# Sequence changes in a minibinder against guanylate kinase

The target was guanylate kinase from leotiomyceta.

Target sequence: MASELPTDRRPLVISGPSGVGKGTLFKLLFQRHPDTFTLSVSHTTRGPRAGEQDGVDYHYVTKDAFRDLIAHDGFVEHAQFGDNLYGTSKKTIADQTAKGKVVVLDIEMEGVKQVQKSDMDARYVFVAPPSADELERRLRGRGTESEASIQKRLTQAKVELAYAETGVHDKVIINEDLETAYKELEDFVYKA

Starting binder sequence: MTEEEKQLVEAAARFGLSNPGFDRLAFKLGIYDNERIDRLVEQAKKEGYDFSKPNFFFFFDLF

A model of the two together, with the target as the first chain:
């Protein structure tokens, strides 16, 4: 049962605030359904770092090639960080989907907004904390961050929660108990 | 390592180096240079950080 392919094979767009446990939740999905899901391989104009491989870690392209893809509406979302461009191409998603994969898009909120405005038909899942207090408790419990950093992440989380309240997501999962949240995710993904 | 460098190394160990969210964090922290990141990662490995098993679905937790 866990190895069956979902009937709905549209890309799956994941969002949720920092500290909510998105990573752990989706790691279980990939582990329990090997060969069904894949991340999109982004395009970038930066050079590869040590150990990175073209077509595996990124599609490394020139700025001219990247801008040509923009001009031909080749991306569902793109962004700029410093002097380099990053994007999720329509062709990459189509190629991975043709191989029988459900593509998972793990992109920031501004990228999610771009995808929602694009012509790509996708499913949107938001992972929410049980409460703002619980989210703060989870962030503080990591023990790795300054108070300034925690406050910045809480401020950003409020923005993301407010965006989720506008009703743009197909499913909202409250991640209180991991296995319960995982079952909700699995049921949604596999729902016909 | 500075606090910013520690934050970036911890992000790399948890979420991976080949994630656009990591690159965005590196830019925000002023550490967006391939050679500097490569050196920082090598330093962190010598200090016991493990980059072999990232949880690649968690990069927005860094903001």
């Amino acid at each position: 049962m866990a190895s069956e392919l979902p009937t709905d094979r549209r890309p799956l767009v994941i969002s949720g605030p920092s500290g909510v446990g998105k990573g752990t939740l989706f790691k279980l999905l990939f582990q329990r359904h090997p060969d069904t899901f894949t991340l999109s391989v982004s395009h970038t104009t930066r050079g590869p770092r040590a150990g990175e491989q073209d077509g595996v870690d990124y599609h490394y392209v020139t700025k001219d090639a990247f801008r040509d893809l923009i001009a031909h509406d080749g991306f569902v979302e793109h962004a700029q960080f410093g002097d380099n461009l990053y994007g999720t191409s329509k062709k990459t998603i189509a190629d991975q989907t043709a191989k029988g994969k459900v593509v998972v898009l793990d992109i920031e909120m501004e990228g999610v907004k771009q995808v929602q405005k694009s012509d790509m038909d996708a499913r949107y899942v938001f992972v929410a904390p049980p409460s703002a207090d619980e989210l703060e408790r989870r962030l503080r419990g990591r023990g790795t961050e300054s108070e300034a950093s925690i406050q910045k992440r809480l401020t950003q989380a409020k923005v993301e929660l407010a965006y989720a309240e506008t009703g743009v997501h197909d499913k909202v999962i409250i991640n209180e108990d991991l296995e319960t949240a995982y079952k909700e995710l699995e049921d949604f993904v596999y729902k016909a | 390592m500075t606090e910013e460098e520690k934050q970036l190394v911890e992000a790399a160990a948890r979420f991976g180096l080949s994630n656009p969210g990591f690159d965005r964090l590196a830019f925000k922290l002023g550490i967006y240079d391939n050679e500097r990141i490569d050196r920082l990662v090598e330093q962190a490995k010598k200090e016991g950080y493990d980059f072999s098993k990232p949880n690649f679905f968690f990069f927005f937790d860094l903001f």

All structures and all effects of sequence changes were computational predictions, not measurements.

## 1. Y32E

Binder Tyr32, in the loop between helices 2 and 3, hydrogen-bonded to target Asn84 and Tyr86. Changing it to glutamate increased predicted affinity, and this design became the parent sequence. Glu32 only grazed target Phe81, Gly82 and Asp83, while binder Asp23 switched its hydrogen bond from target Tyr86 to Tyr58. Removing the ring may have let neighbouring residues settle more favourably.

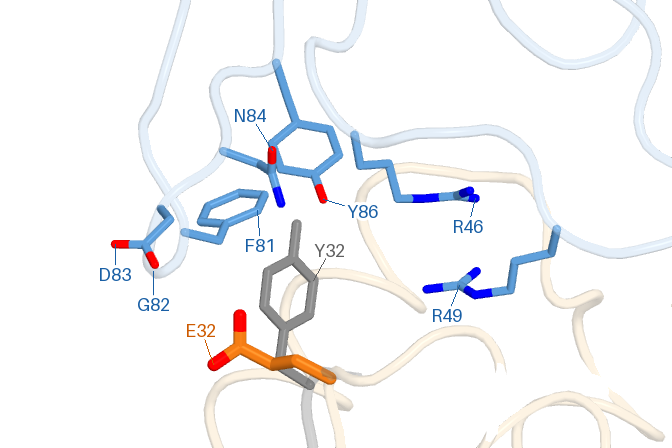
Y32E, with the old side chain in gray, the new one in orange, and target residues including Phe81, Asn84 and Tyr86 in blue. The close-ups each come from a single predicted structure, whose polar contacts are dashed; the discussion ignores those that don't recur across predictions.

## 2. D23Y, F56S, F60Y

Asp23, in binder helix 2, formed salt bridges with target Arg46 and Arg49. Binder loop residue Phe56 lay against target Leu39, and Phe60, in helix 4, against target Lys22 and Glu108. Predicted binding was greatly reduced, and the changes were discarded. The binder could not be placed reliably on the target. Losing the carboxylate between two arginines is a plausible cause, although it was not isolated.

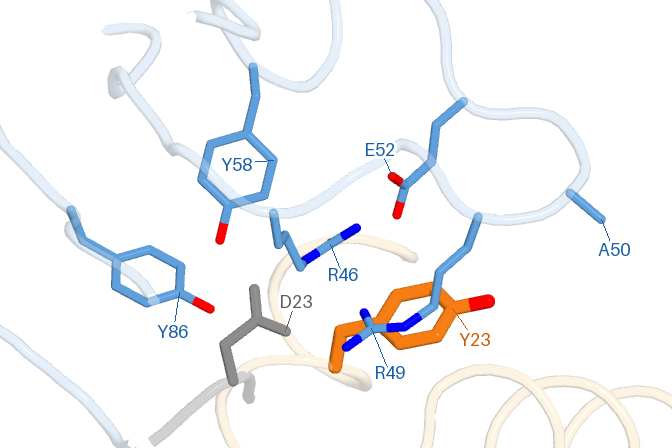
D23Y, laid onto the parent pose, near target Arg46, Arg49, Tyr58 and Tyr86.

## 3. R14K

Arg14, in binder helix 1, had no consistent target contact in the parent sequence. Its replacement with lysine was predicted to be neutral and was not kept. Lys14 also lacked a partner, so preserving the charge probably left the interface undisturbed.

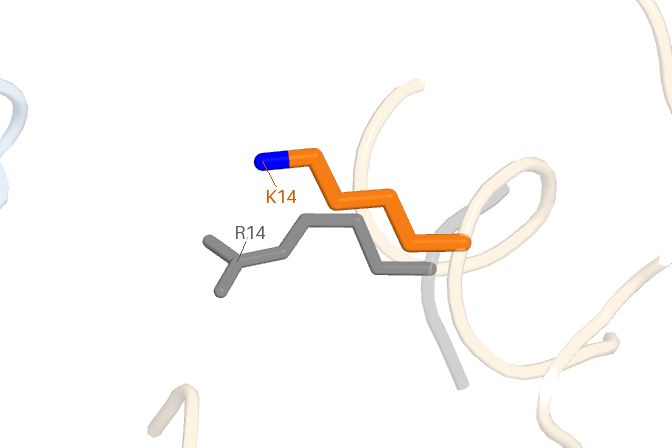
R14K, with no target residue near enough to be drawn.

## 4. N55Y, F57G, F60I

Binder loop residue Asn55 touched target Lys27. In helix 4, Phe57 met target Phe30 and Leu39, and Phe60 met target Lys22 and Glu108. Predicted binding was unchanged, and the parent sequence was retained. Tyr55 contacted target Thr24 and Lys27, whereas Gly57 and Ile60 made little or no contact. Either the two phenylalanines contributed little or the new tyrosine offset their loss.

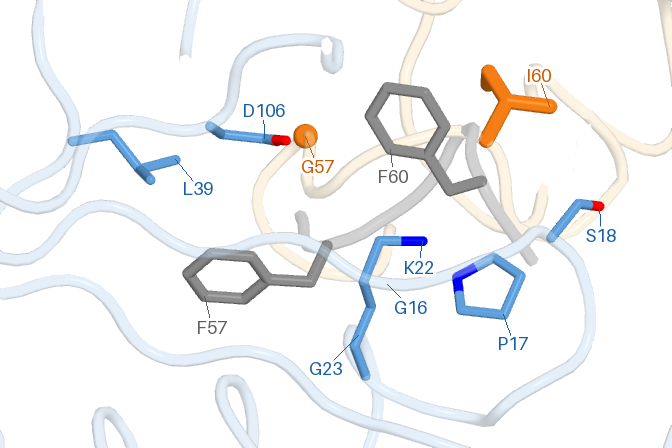
F60I and F57G near target Lys22, Gly23, Leu39 and Asp106.

## 5. N34S, I37V, F60M

In binder helix 3, Asn34 hydrogen-bonded to target Arg49 and the Gly47 backbone, and Ile37 rested against the same arginine. Binder Phe60 touched target Lys22 and Glu108. The design ranked lower and was dropped. Ser34 and Val37 kept only marginal contacts, Met60 had no stable partner, and binder Phe22 and Asp38 lost contacts with target Arg49 and Ala50, respectively. The shorter helix 3 side chains may have loosened the hold on this target loop.

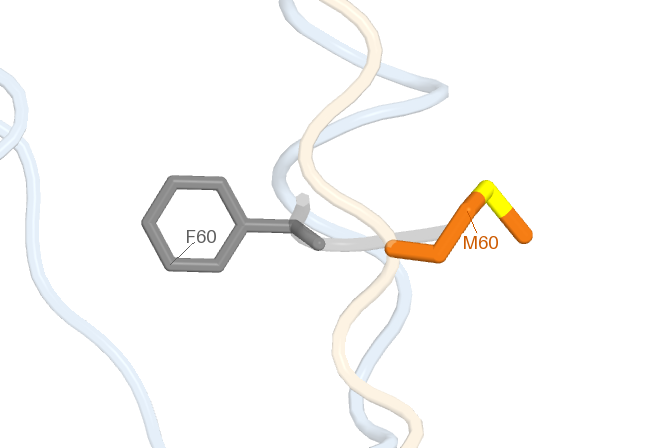
F60M, with the parent binder laid onto the new pose and no target residue near enough to be drawn.

## 6. L17A, K28E, F60M

Binder loop residue Leu17 hydrogen-bonded through its backbone to target Arg49. Lys28, in binder helix 2, had no regular partner, and Phe60 lay against target Lys22 and Glu108. The combination was predicted to be beneficial and became the parent sequence.

Ala17 preserved the backbone bond, and Glu28 formed a salt bridge with target Lys152. Met60 contacted target Lys22, Ile107 and Glu108, adding a backbone hydrogen bond to the lysine. Charge reversal beside a basic target helix could explain the gain, but no single change can be credited.

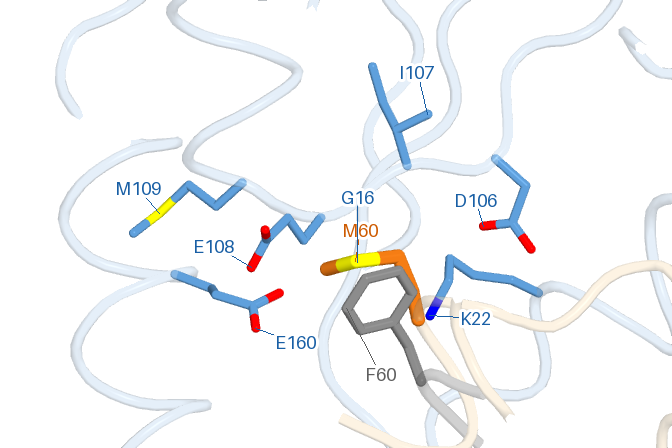
F60M among target Lys22, Asp106, Ile107 and Glu108.

## 7. E10D, G21K, N55D

Glu10, in binder helix 1, grazed target Thr144, Gly21 in helix 2 had no lasting contact, and Asn55 touched target Lys27. Predicted affinity stayed about level, so the changes were not adopted. Asp55 formed a salt bridge with target Lys27. Binder Lys21 paired with target Asp106 but also approached target Lys22. Repulsion and the cost of desolvating the charges may have cancelled the new attractions.

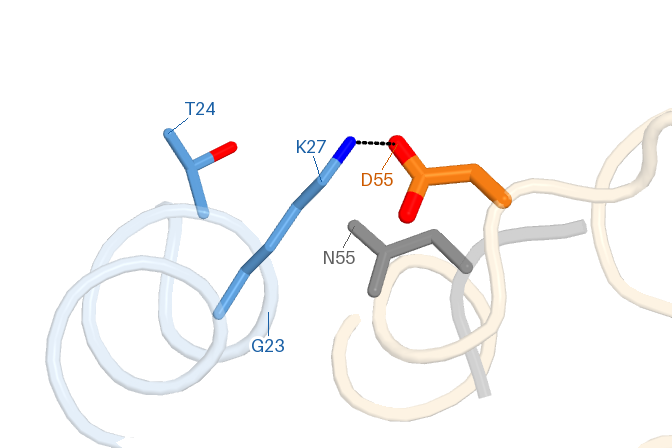
N55D beside target Gly23, Thr24 and Lys27.

## 8. A17L, F58E, M60F

The backbone of binder Ala17 bonded to target Arg49. In helix 4, Phe58 lay on target Gly23, and Met60 met target Lys22, Ile107 and Glu108. The design ranked alongside the parent sequence, which was retained. Leu17 kept the backbone bond, and Glu58 scarcely reached the target. Phe60 contacted a largely hydrophobic patch including target Ile14, Phe26 and Leu39. Tolerance of both reversions suggests that K28E mattered in design 6, although F58E complicates that inference.

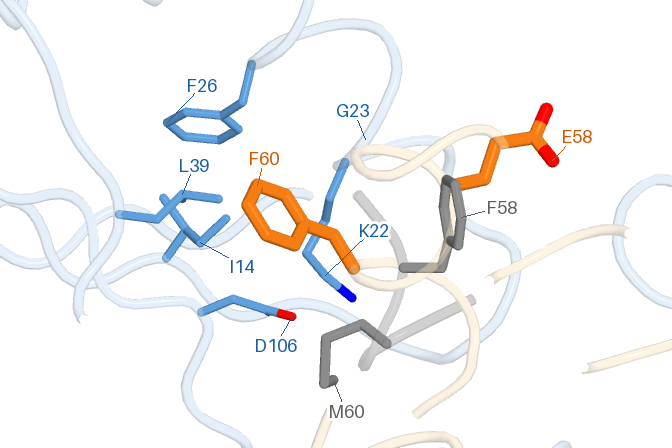
M60F and F58E, with the parent binder laid onto the new pose, near target Ile14, Gly23, Phe26 and Leu39.

## 9. R14H, I37M, L62I

Binder Arg14 now sat near the similarly charged target Arg142, and Ile37 rested on target Arg49. Leu62, in helix 4, made a backbone hydrogen bond to target Arg153. Predicted affinity decreased, and the design was set aside. His14 had no consistent contact, while Met37 and Ile62 kept their predecessors' partners. Binder Phe22 lost its packing against target Arg49, perhaps because methionine fitted differently there, but the contacts offer no firm explanation.

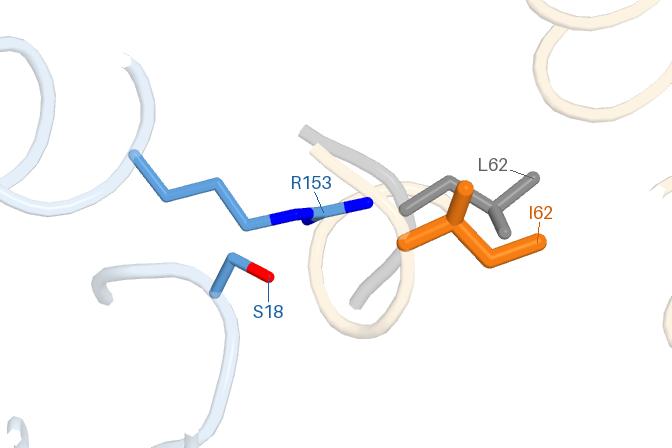
L62I near target Ser18 and Arg153.

## 10. Q7K, F27V, D61S

Gln7, in binder helix 1, lightly touched target Ser149 and Arg153, and Phe27 in helix 2 covered target Phe81 and Gly82. Asp61, in helix 4, formed a salt bridge with target Lys22 and hydrogen bonds with target Ser18 and Gly23. The changes were predicted to be harmless but were not carried forward. Lys7 found no partner, Val27 preserved the packing, and Ser61 lost the aspartate's bonds. A new backbone bond from binder Leu62 to target Ser18 may have partly compensated.

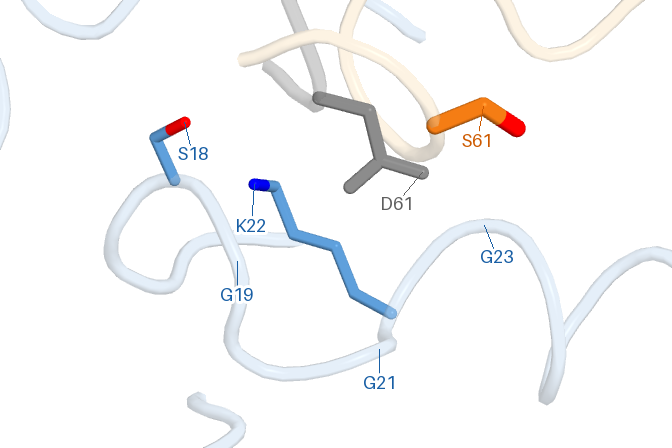
D61S beside target Ser18, Lys22 and Gly23.

## 11. E10D

Binder Glu10, which just reached target Thr144, was shortened to aspartate on its own. Predicted binding was unchanged, and the parent sequence stood. Asp10 made no persistent contact, suggesting that the original glancing contact contributed little.

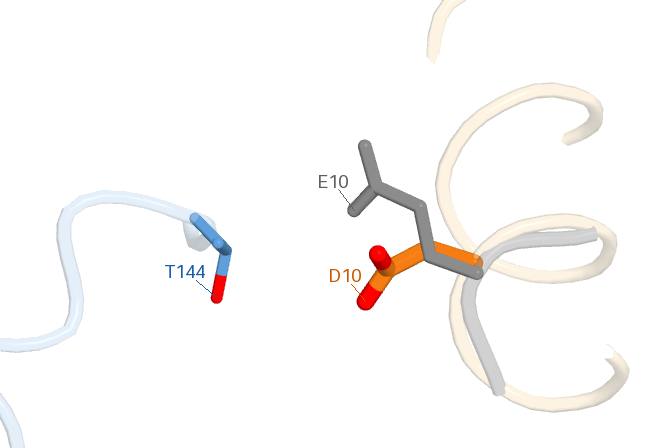
E10D near target Thr144.

## 12. G21K

Binder Gly21, which had no stable target contact, was changed to lysine alone. The predicted effect was neutral, and the change was not kept. Lys21 again formed a salt bridge with target Asp106 close to target Lys22, while binder Arg24 lost its salt bridge with target Glu108. The electrostatic gains and losses probably balanced.

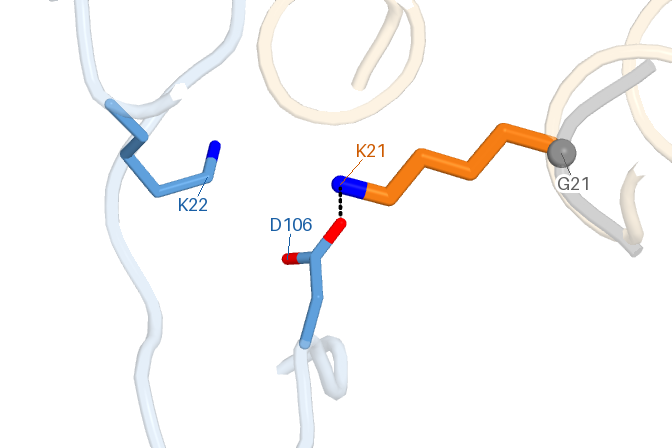
G21K with target Lys22 and Asp106.

## 13. F27L, I37M, D38Q

Binder Phe27 covered target Phe81 and Gly82, and Ile37 lay against target Arg49. Asp38, in helix 3, touched target Ala50 and hydrogen-bonded to its backbone. This set was predicted to be strongly deleterious and was discarded. Leu27 and Met37 kept the same partners, but Gln38 lost the hydrogen bond. As in design 9, which shared I37M, binder Phe22 no longer rested on target Arg49, so disturbed packing around that arginine may have contributed.

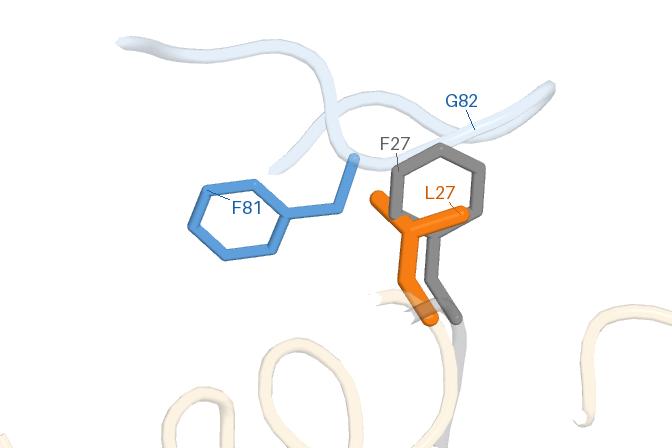
F27L against target Phe81 and Gly82.

## 14. D23S, E32S, L62F

Binder Asp23 formed salt bridges with target Arg46 and Arg49 and a hydrogen bond with target Tyr58. Glu32 skimmed the target surface around Gly82, and the Leu62 backbone bonded to target Arg153. Predicted affinity decreased sharply, leaving the parent sequence in place.

Ser23 hydrogen-bonded to target Arg46, Arg49 and Tyr86, but binder Asn19 and Pro20 lost contact with target Tyr58. Ser32 had no partner, whereas Phe62 added contacts with target Ser18 and Arg142. Taken with design 2, this suggests that neutral side chains could not replace the charge of Asp23.

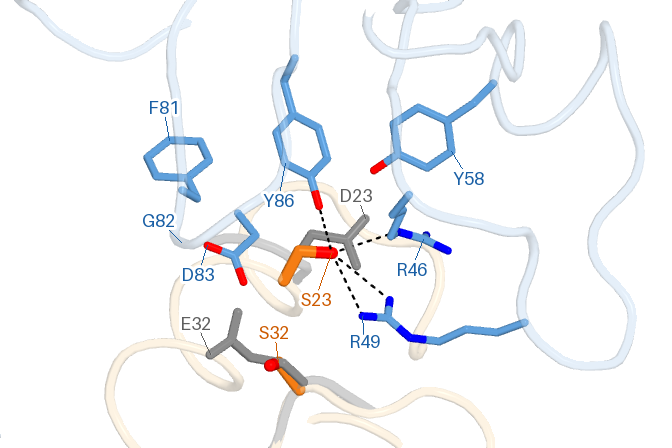
D23S and E32S near target Arg46, Arg49, Tyr58, Gly82 and Tyr86.

## 15. A17N, D38N, F57L

Binder Ala17 and Asp38 hydrogen-bonded to target Arg49 and Ala50, respectively, and Phe57 lay against target Phe26, Phe30 and Leu39. The design ranked about level with the parent sequence and was not adopted. Asn17 kept the backbone bond, and Leu57 retained most of the hydrophobic packing, which may explain the tolerance. Asn38 lost its bond to target Ala50, so that loss alone is unlikely to explain design 13.

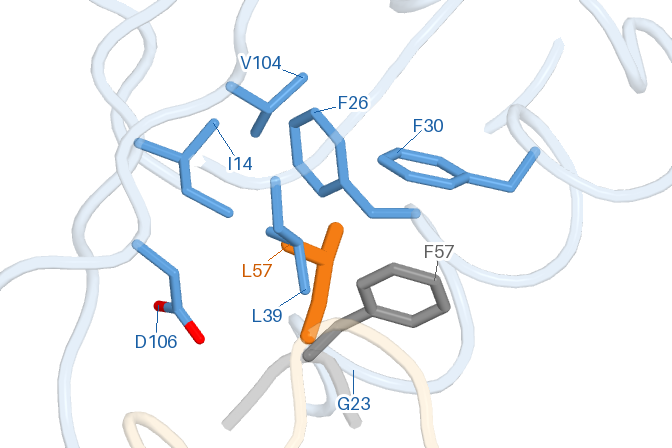
F57L near target Phe26, Phe30 and Leu39.

## 16. N34L, F58V, L62K

Binder Asn34 hydrogen-bonded to target Gly47 and Arg49, Phe58 rested on target Gly23, and the Leu62 backbone bonded to target Arg153. The changes were predicted to be very harmful and were dropped. The binder shifted on the target, with Val58 and Lys62 making only faint contact. Leu34 still touched target Gly47 and Arg49, but its side chain could not hydrogen-bond. As in design 5, losing the amide was a likely contributor.

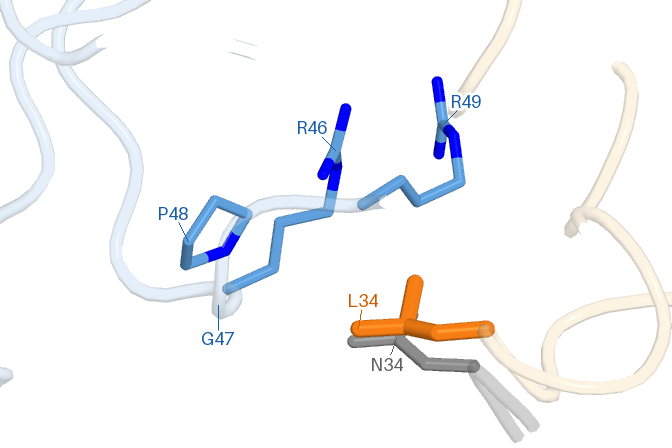
N34L beside target Arg46, Gly47, Pro48 and Arg49.

## 17. G21K, F56P, F58A

Binder Gly21 had no regular partner, Phe56 only brushed target Leu39, and Phe58 lay on target Gly23. Predicted binding was improved, and all three changes were kept.

Lys21 again paired with target Asp106 near target Lys22, while Pro56 and Ala58 made no consistent contact. Binder Arg14, Glu28 and Phe59 gained contacts with target Arg142, Arg153 and Leu39, respectively. Because G21K alone was neutral, the gain probably required one or both of the other changes. Proline just before helix 4 and alanine within it may have favoured a better-seated helix.

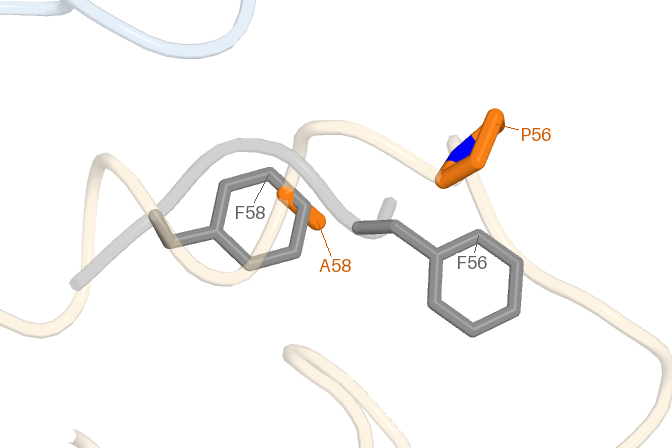
F58A and F56P, with the parent binder laid onto the new pose and no target residue near enough to be drawn.

## Final design and target preferences

Design 17 was the best overall. It carried L17A, G21K, K28E, Y32E, F56P, F58A and F60M, ranked far higher than the starting binder, and had a confidently predicted interface.

Final binder sequence: MTEEEKQLVEAAARFGASNPKFDRLAFELGIEDNERIDRLVEQAKKEGYDFSKPNPFAFMDLF

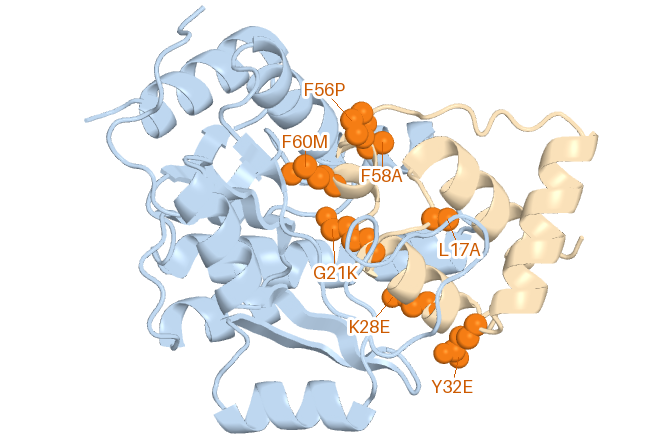
The final complex, with the target in pale blue, the binder in pale orange, and side chains that differ from the start as orange spheres.

The predictions most consistently favoured a close fit around target Arg46 and Arg49. On the binder, this meant a carboxylate at 23, a hydrogen-bonding amide at 34, and Ile37 and Phe22 against target Arg49. Every design that altered Asp23, Asn34 or Ile37 ranked lower, although each carried other changes. Higher-ranking designs also had glutamate at 28, facing target Lys152 and Arg153, and glutamate rather than tyrosine at 32, the only gain traced to a single change.

Other binder positions appeared more permissive. Position 17 bonded through its backbone and accepted leucine, alanine or asparagine. Hydrophobic residues at 27, 57 and 60 covered target Phe81 and the patch around target Phe26 and Leu39, but did not need to be aromatic, and the rings at 56 and 58 were dispensable. Extra salt bridges from positions 21 and 55 were not sufficient to raise predicted affinity. Above all, the predictions argued against removing the charge at 23, replacing the amide at 34 or reshaping the side chain at 37.